The target is a barstar (barnase inhibitor) domain-containing protein from Micrococcales.

Target sequence: MTTDWIAMPGSPTLEEKSEPYLVRASESGHLRQFLSSAGASVVDVDLGDSTSLVDVVGVLREGLEFPSWCGSGWDAVHDAFPELRAAWPLPLAIVVAGLPKLMAAKPHLALNTVLGLSRLCEEFSIAGDQVLVFYVGDRWDD

Starting minibinder sequence: SILYFVDFYSEYLDDNRVLIYFDFRDEETDTIVRLILEVYANPDADPYDFDDWTLIKQRWEDIDLQ

The two are predicted to dock like this:
């Protein structure tokens, strides 16, 4: 059964956005089973080698297949993000690796990225479309 | 399990050191886990590229809400 909307398990209310979603590396297989059974498109991006805003935007641009007009700043990501509707079947799940490494190296950039993506996904949700971002990381494991 | 964001807040330790707290609900255990970041905000750095913070310490705490 396909669905237009994925209900996040264990959420206290289905109407609240609870991003960012953090997933321990040991749970990555369970996450992928959940997403597959829910019928989501899944895209992987890795931020762990990014050292600048330009690097982060580049990783997103290539991984999400943004149009060639997408520039190198965060405003360019904001302008290109709506094109995901044309590029990917929705719901779309973006599985992000490497956030712990980016946080250790450039904590302000890491937080800006997480909050920026959260805002963009919220804009999709307001329009009734679903894009989810999950941050998978080894440093979430104890 | 998935950690669901609940809230964040910050607390200055001094002029240039900040604790940033992120509270998450662990969906499997229905408990709160807290990520704590201690950062140094370098007053001489240009914040334009988000290169003005240094991570001093990161740790996790379990918060038992009775």
């Amino acid at each position: 059964m396909t669905t237009d909307w994925i209900a996040m398990p264990g959420s206290p209310t289905l109407e609240e956005k609870s991003e960012p979603y953090l997933v321990r590396a040991s749970e990555s297989g369970h996450l992928r089973q959940f997403l597959s059974s829910a019928g989501a498109s899944v895209v992987d991006v890795d931020l762990g080698d990014s050292t600048s805003l330009v690097d982060v935007v580049g990783v997103l641009r290539e991984g999400l297949e943004f149009p060639s007009w997408c520039g190198s700043g965060w405003d360019a990501v904001h302008d290109a993000f709506p094109e995901l509707r044309a590029a990917w079947p929705l719901p779309l799940a973006i599985v992000v690796a490497g956030l712990p490494k980016l946080m250790a190296a450039k904590p302000h950039l890491a937080l800006n990225t997480v909050l920026g993506l959260s805002r963009l996904c919220e804009e999709f949700s307001i329009a009734g479309d679903q894009v989810l971002v999950f941050y998978v990381g080894d440093r979430w494991d104890d | 399990s998935i950690l669901y964001f609940v809230d964040f807040y910050s607390e200055y330790l001094d002029d240039n050191r900040v604790l940033i707290y992120f509270d998450f609900r662990d969906e499997e255990t229905d408990t709160i886990v807290r990520l704590i970041l201690e950062v140094y905000a370098n007053p001489d750095a240009d914040p334009y590229d988000f290169d003005d913070w240094t991570l001093i310490k990161q740790r996790w705490e379990d918060i038992d809400l009775q």

Every structure and outcome described here is a computational prediction, and none has been measured.

Trial 1 applies F8V+F50Y to the starting binder, and the modelled interface improves. F8, on the first strand, has no stable contact, whereas the smaller V8 packs against the target's helical V114 and L115. Loop residue Y50 keeps the phenylalanine's packing on target L53, H108, L109 and N112, losing a backbone hydrogen bond to L109 but gaining a hydrogen bond to N112. Nearby contacts rearrange, with binder F22 moving from target L111 to M103. Either the added nonpolar packing or the new polar contact could account for the gain. Both edits enter the baseline, the best design so far.

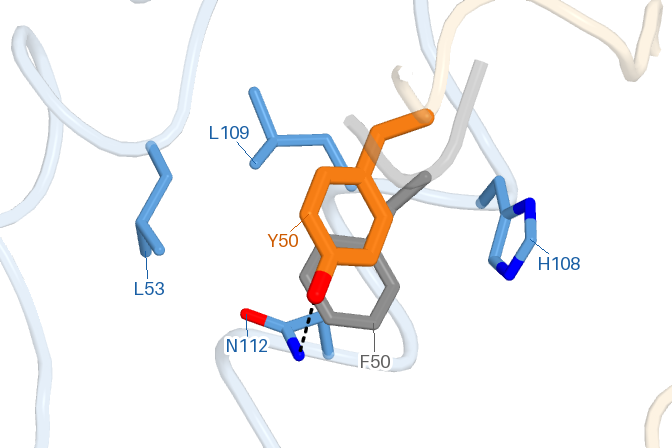
F50Y beside target L53, H108, L109 and N112, with the old side chain in gray, the new one in orange and target residues in blue. These views use one predicted model apiece and draw its polar contacts as dashes; only those that persist from model to model count as bonds in the text.

Trial 2, F5Y+W53S, is strongly disfavored by the calculation. Binder F5 makes a backbone hydrogen bond with target P20 and packs on P20, L22, V114 and Y135. In a shifted pose, Y5 instead lies against E19 and Y21 and hydrogen-bonds to S11. On the fourth strand, W53 covers target P107, H108 and L111, while serine reaches only H108, albeit with a hydrogen bond. The new polar contacts probably cannot repay the packing lost at the two sites. The baseline stands.

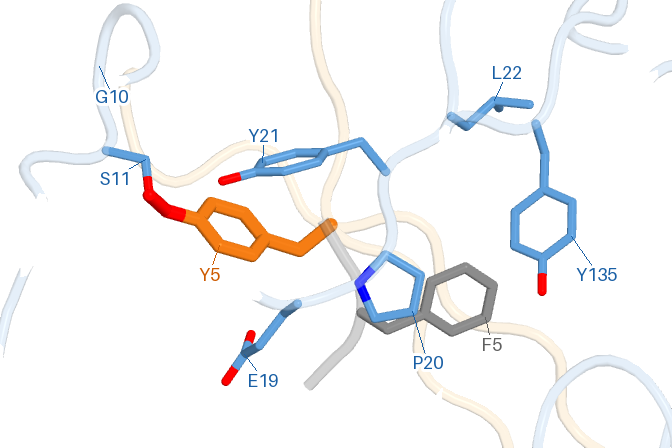
F5Y with target S11, E19, P20, Y21, L22 and Y135.

With F5D+L55G in trial 3, the modelled interface deteriorates sharply, and no reliable pose is found. Aspartate brings a charge to the largely nonpolar site of binder F5, near the target's acidic E19. Glycine removes the side chain with which L55 packs on target A104 and may also loosen the fourth strand. Either could be responsible, and neither is kept.

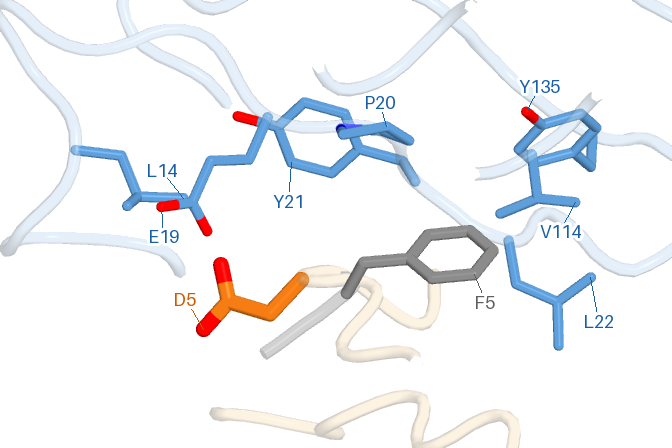
F5D with target E19, P20, L22, V114 and Y135.

Trial 4 introduces I20M+D51L, which the calculation disfavors. On the second strand, methionine preserves the contacts of I20 with target P107 and L111. Leucine, however, cannot form the salt bridge between binder D51 and target K106, and only grazes the lysine. The neighboring Y50 and D52 also lose their hydrogen bonds to target N112 and H108. Disruption of this polar loop is the likelier cause, and the pair is dropped.

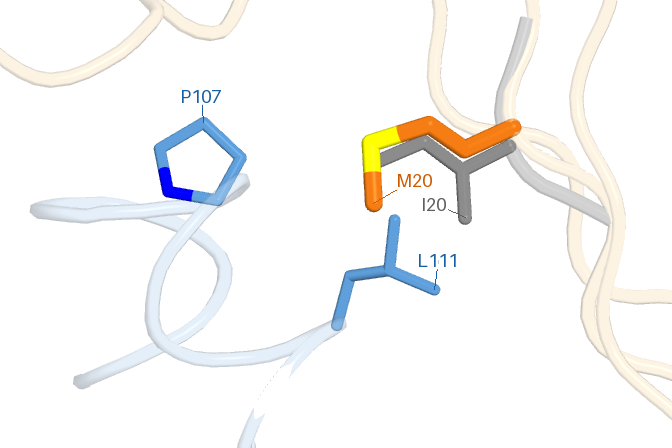
I20M with target P107 and L111.

In trial 5, F24E+P47N is heavily disfavored, leaving the binder without a dependable placement. In the baseline, its F24 rests on target L22, a nonpolar partner poorly suited to a carboxylate. P47 is only marginally in contact with target H108, although proline may help shape its loop. The loss of the aromatic contact is a plausible explanation, but the two effects cannot be separated.

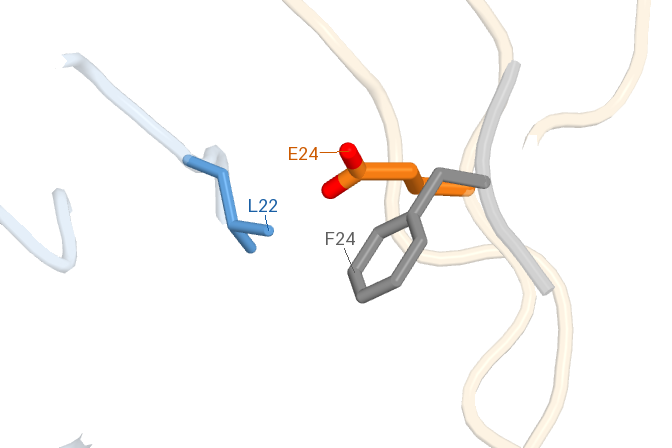
F24E overlaid on the baseline pose, with target L22.

Trial 6 combines I2V+F22K, and the modelled interface deteriorates so far that no pose can be trusted. Binder I2 packs on Y21 and V23 of a target strand, and valine shortens it by just one carbon. F22K is the more drastic edit, putting a charged amine where an aromatic ring meets the target's hydrophobic M103 and V114. That mismatch is the main suspect. The baseline is retained.

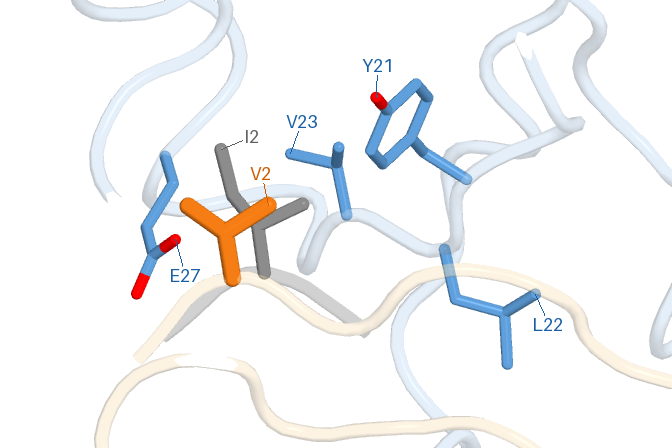
I2V overlaid on the baseline pose, with target Y21, L22, V23 and E27.

The calculation disfavors F22M+V39I in trial 7. Binder M22 still reaches target V114 but no longer M103, while I39, on the third strand, stays on P107 as valine does. Three other binder contacts disappear: I20 with target P107, L35 with M103 and L55 with A104. Both edits preserve hydrophobicity, which suggests that shape also matters along this helical surface. Neither is adopted.

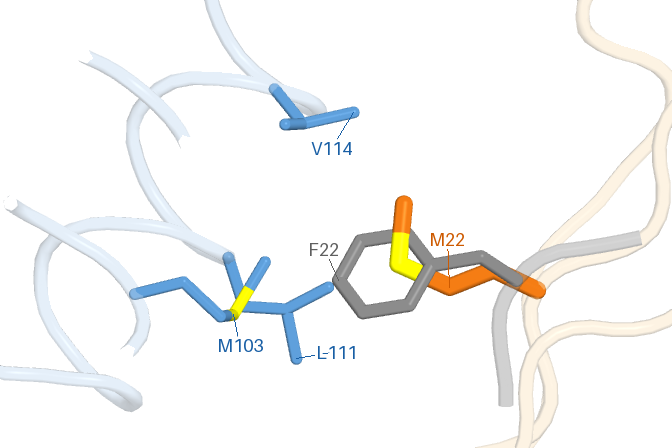
F22M with target M103, L111 and V114.

Trial 8 tests I2R+L55E, which is strongly disfavored and yields no credible pose. Both edits replace an aliphatic binder residue with a charged one, at the contacts with target Y21 and V23 and with target A104, respectively. These surfaces offer little to compensate a charge for the water it would shed on binding, which may explain the result. The baseline is unchanged.

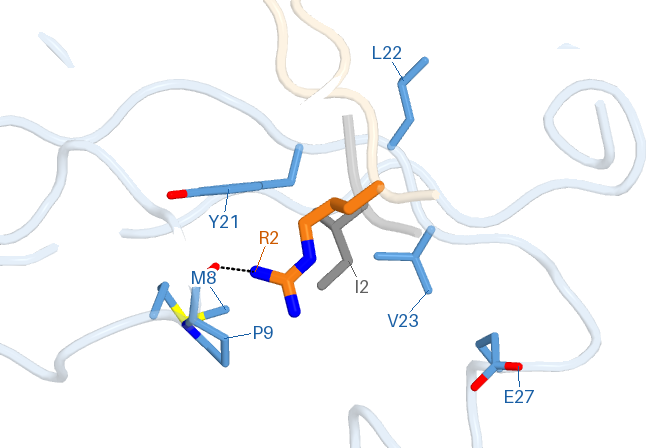
I2R with target M8, P9, Y21, L22, V23 and E27.

In trial 9, Y4R+F5Q is favored by the calculation. Binder R4 retains the tyrosine's packing on target Y21 and also reaches E19, where a positive charge is chemically suitable, although no salt bridge is modelled. Q5 keeps both the backbone hydrogen bond and the packing with target P20. It gives up L22, V114 and Y135 but hydrogen-bonds to S118. Position 5 therefore need not be aromatic, and a neutral amide that finds a partner while preserving the backbone pairing appears to suit it. The edits share the credit, and both join the baseline.

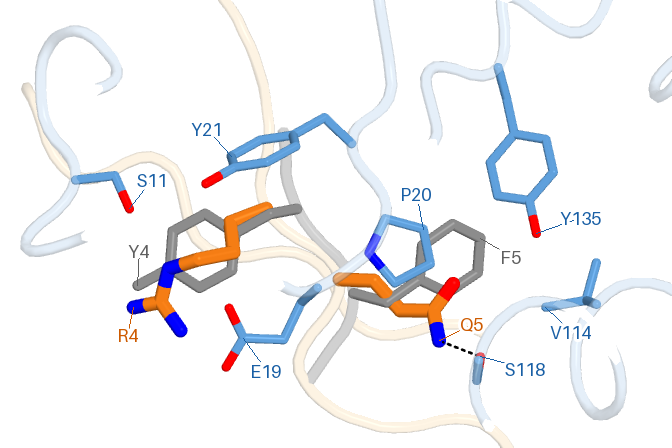
Y4R+F5Q with target E19, P20, Y21, V114, S118 and Y135.

Trial 10, D15P+L55N, makes the modelled interface deteriorate severely, with no well-defined pose. Binder D15 lies in a loop with no persistent target contact, so any effect of proline probably acts through the backbone. Asparagine puts a polar amide in place of the leucine that covers target A104, and it is also less suited to a strand. Both edits are discarded.

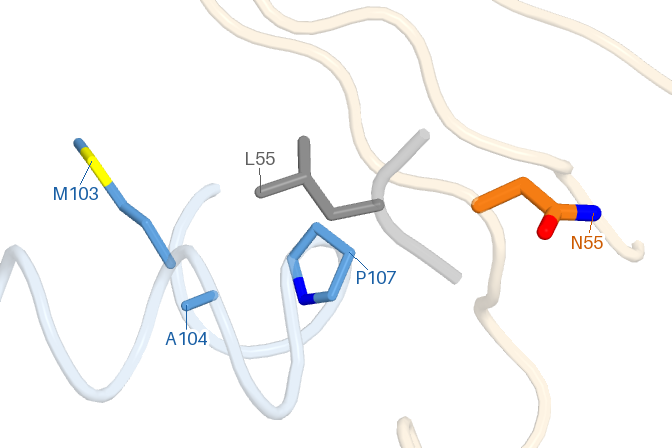
L55N overlaid on the baseline pose, with target M103, A104 and P107.

V18S+L55N, in trial 11, is also strongly disfavored. Here a pose is available, and binder N55 makes no lasting contact in it. S18 gains a hydrogen bond to target H108, where valine has no steady partner, and binder I20 and V39 also meet that histidine. Meanwhile Y50 loses its packing on target L53 and L109. The new contacts seem not to offset the lost nonpolar ones, and the recurrence of L55N casts suspicion on it without isolating it.

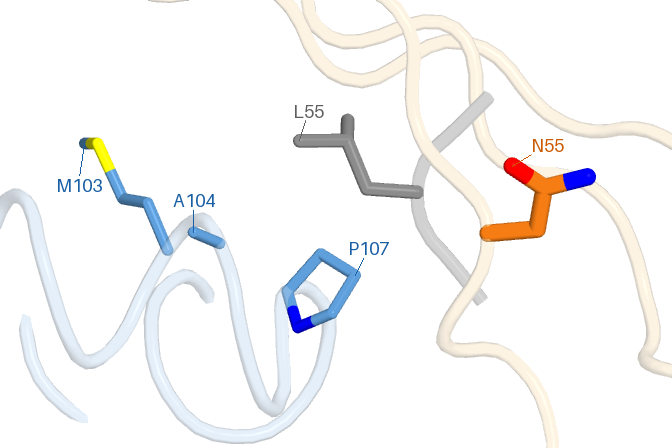
L55N with target M103, A104 and P107.

For trial 12 the edits are I2V+D52T, and the modelled interface deteriorates. Binder V2 still packs on target Y21 and V23. Threonine loses the hydrogen bond that loop residue D52 makes to target H108 and finds no replacement. A carboxylate is a good acceptor for histidine, so its removal is the more likely cause. The baseline keeps I2 and D52.

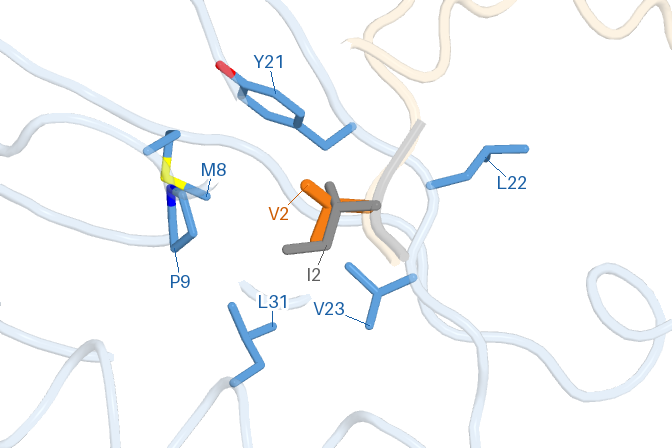
I2V with target M8, P9, Y21, V23 and L31.

Trial 13 pairs I2V+V8A, and the calculation is essentially indifferent. Binder V2 holds target Y21 but loses V23, and A8 only brushes L111, V114 and L115. Binder F22 picks up target L111, perhaps compensating in part. The full packing of V8 thus seems dispensable, and the tolerance of I2V here points to its partner edits as the problem in trials 6 and 12. The baseline is not replaced.

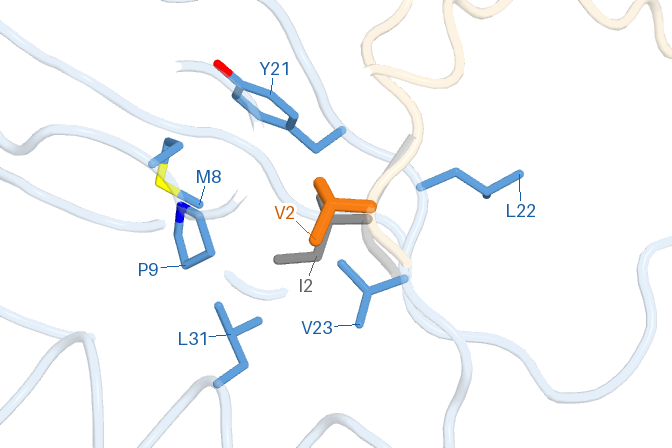
I2V with target M8, P9, Y21, L22 and V23.

With D49Q+L55M, trial 14 leaves the modelled interface about as good as before. Binder D49 has only a glancing contact with target K106, and Q49 has no steady one. M55 keeps target A104 and adds M103, consistent with a preference for a sizable nonpolar side chain here. The salt bridge from binder D51 to K106 is lost, so either it is not essential or the added packing offsets it. Neither edit is carried forward.

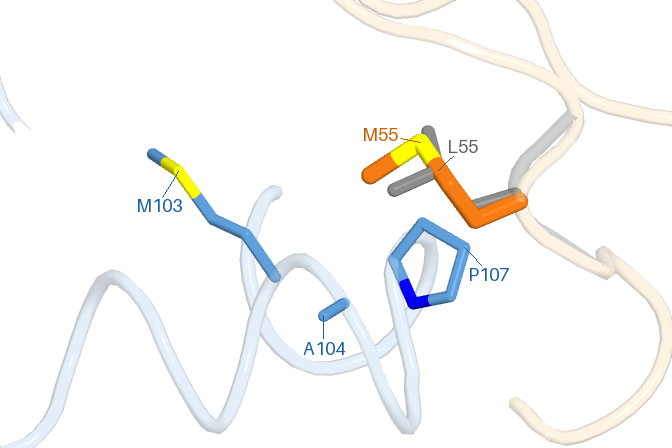
L55M with target M103, A104 and P107.

Trial 15 makes L55N+Q58W, a pair the calculation strongly disfavors and cannot place with confidence. Binder Q58 lies at the fringe of the interface near target R139, and without a pose the effect of the bulkier tryptophan is unknown. L55N has now accompanied a large decline with three different partners, strengthening the inference that target A104 needs a hydrophobic neighbor. The baseline stands.

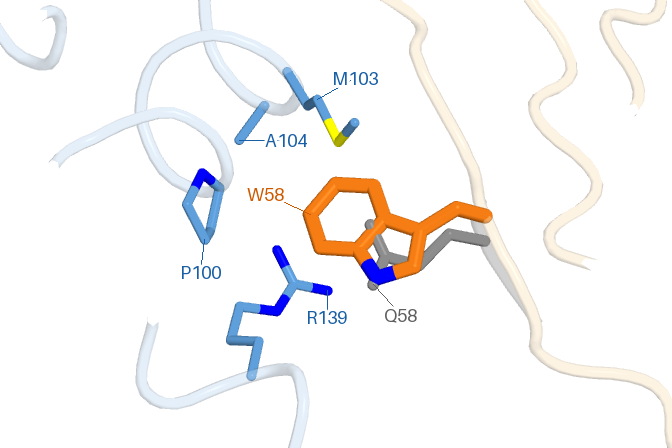
Q58W overlaid on the baseline pose, with target P100, M103, A104 and R139.

In trial 16, I20L+Q58D is neither favored nor disfavored. Binder L20 keeps target L111 and loses P107, while F22 gains a contact with L111. D58 remains at the edge of target R139, as glutamine does, and forms no salt bridge despite the complementary charge. Little changes on balance, and the edits are not retained.

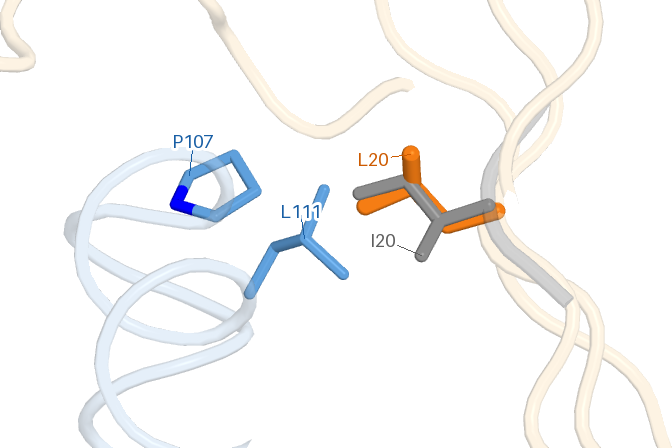
I20L with target P107 and L111.

The modelled interface deteriorates with S1A+L3I in trial 17. Binder S1 makes a hydrogen bond involving the backbone with target E27, which A1 does not. L3 packs on target L22 and pairs with it backbone to backbone, whereas I3 contacts M8, Y21, V23 and F134 without that pairing. The broader packing apparently does not replace the hydrogen bonds that align the binder's N-terminus, and the edits are set aside.

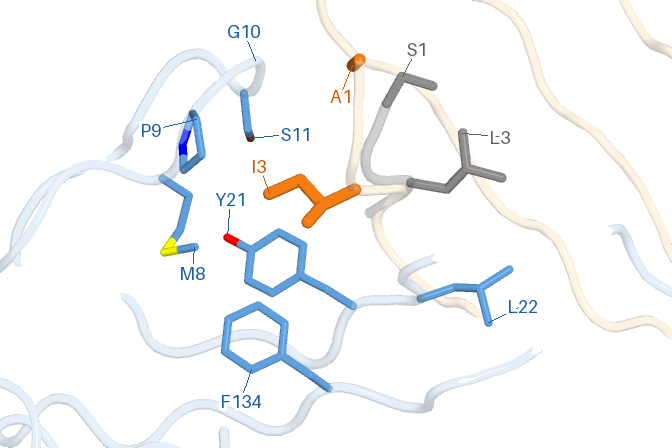
S1A+L3I with target M8, P9, Y21, L22 and F134.

Trial 18, I2M+W60F, produces no appreciable change in the modelled interface. Binder M2 keeps target V23 and trades Y21 for M8, P9 and F134. On the fourth strand, F60 preserves the tryptophan's packing on target W140 and also meets R139. Both sites appear to accept a chemically similar replacement, and the baseline remains.

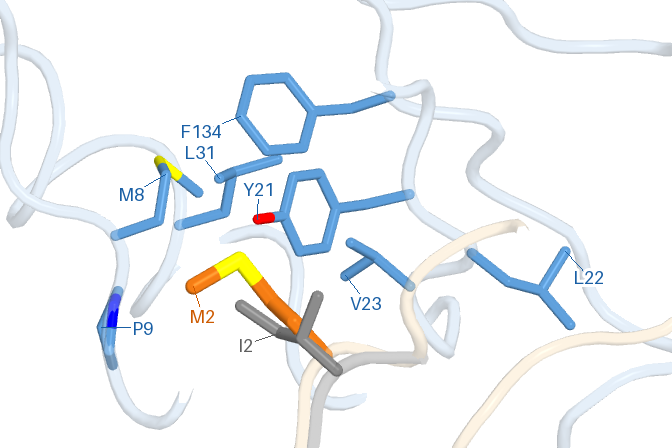
I2M with target M8, P9, Y21, V23 and F134.

The best design overall comes from trial 9 and carries Y4R+F5Q+F8V+F50Y. The calculation strongly favors it over the starting binder and predicts its interface with confidence.

Final minibinder sequence: SILRQVDVYSEYLDDNRVLIYFDFRDEETDTIVRLILEVYANPDADPYDYDDWTLIKQRWEDIDLQ

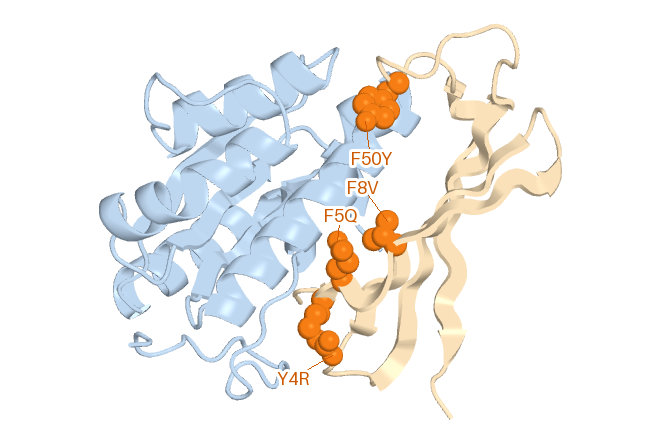
The final complex, with the target in pale blue, the binder in pale orange and side chains that differ from the start as orange spheres.

Against this target, the predictions favor an N-terminal strand whose backbone pairs with target L22 and P20 through binder L3 and Q5. Around that pairing they favor a nonpolar residue at position 2, arginine at 4 near target E19, glutamine at 5 reaching S118 and a small aliphatic residue at 8. Because edits were tested in pairs, these individual preferences are inferences.

Across the binder's sheet, the predictions favor hydrophobic side chains: isoleucine or leucine at 20 against target L111, F22 against M103 and V114, F24 against L22, W53 against P107, H108 and L111, leucine or methionine at 55 against A104, and an aromatic ring at 60 against W140. In the loop before the fourth strand, they favor Y50 and D52 hydrogen-bonding to target N112 and H108, with D51 facing K106. They disfavor designs that put a charge at binder position 2, 5, 22 or 24, shrink W53, give position 55 glycine or a polar side chain, or break the N-terminal backbone pairing.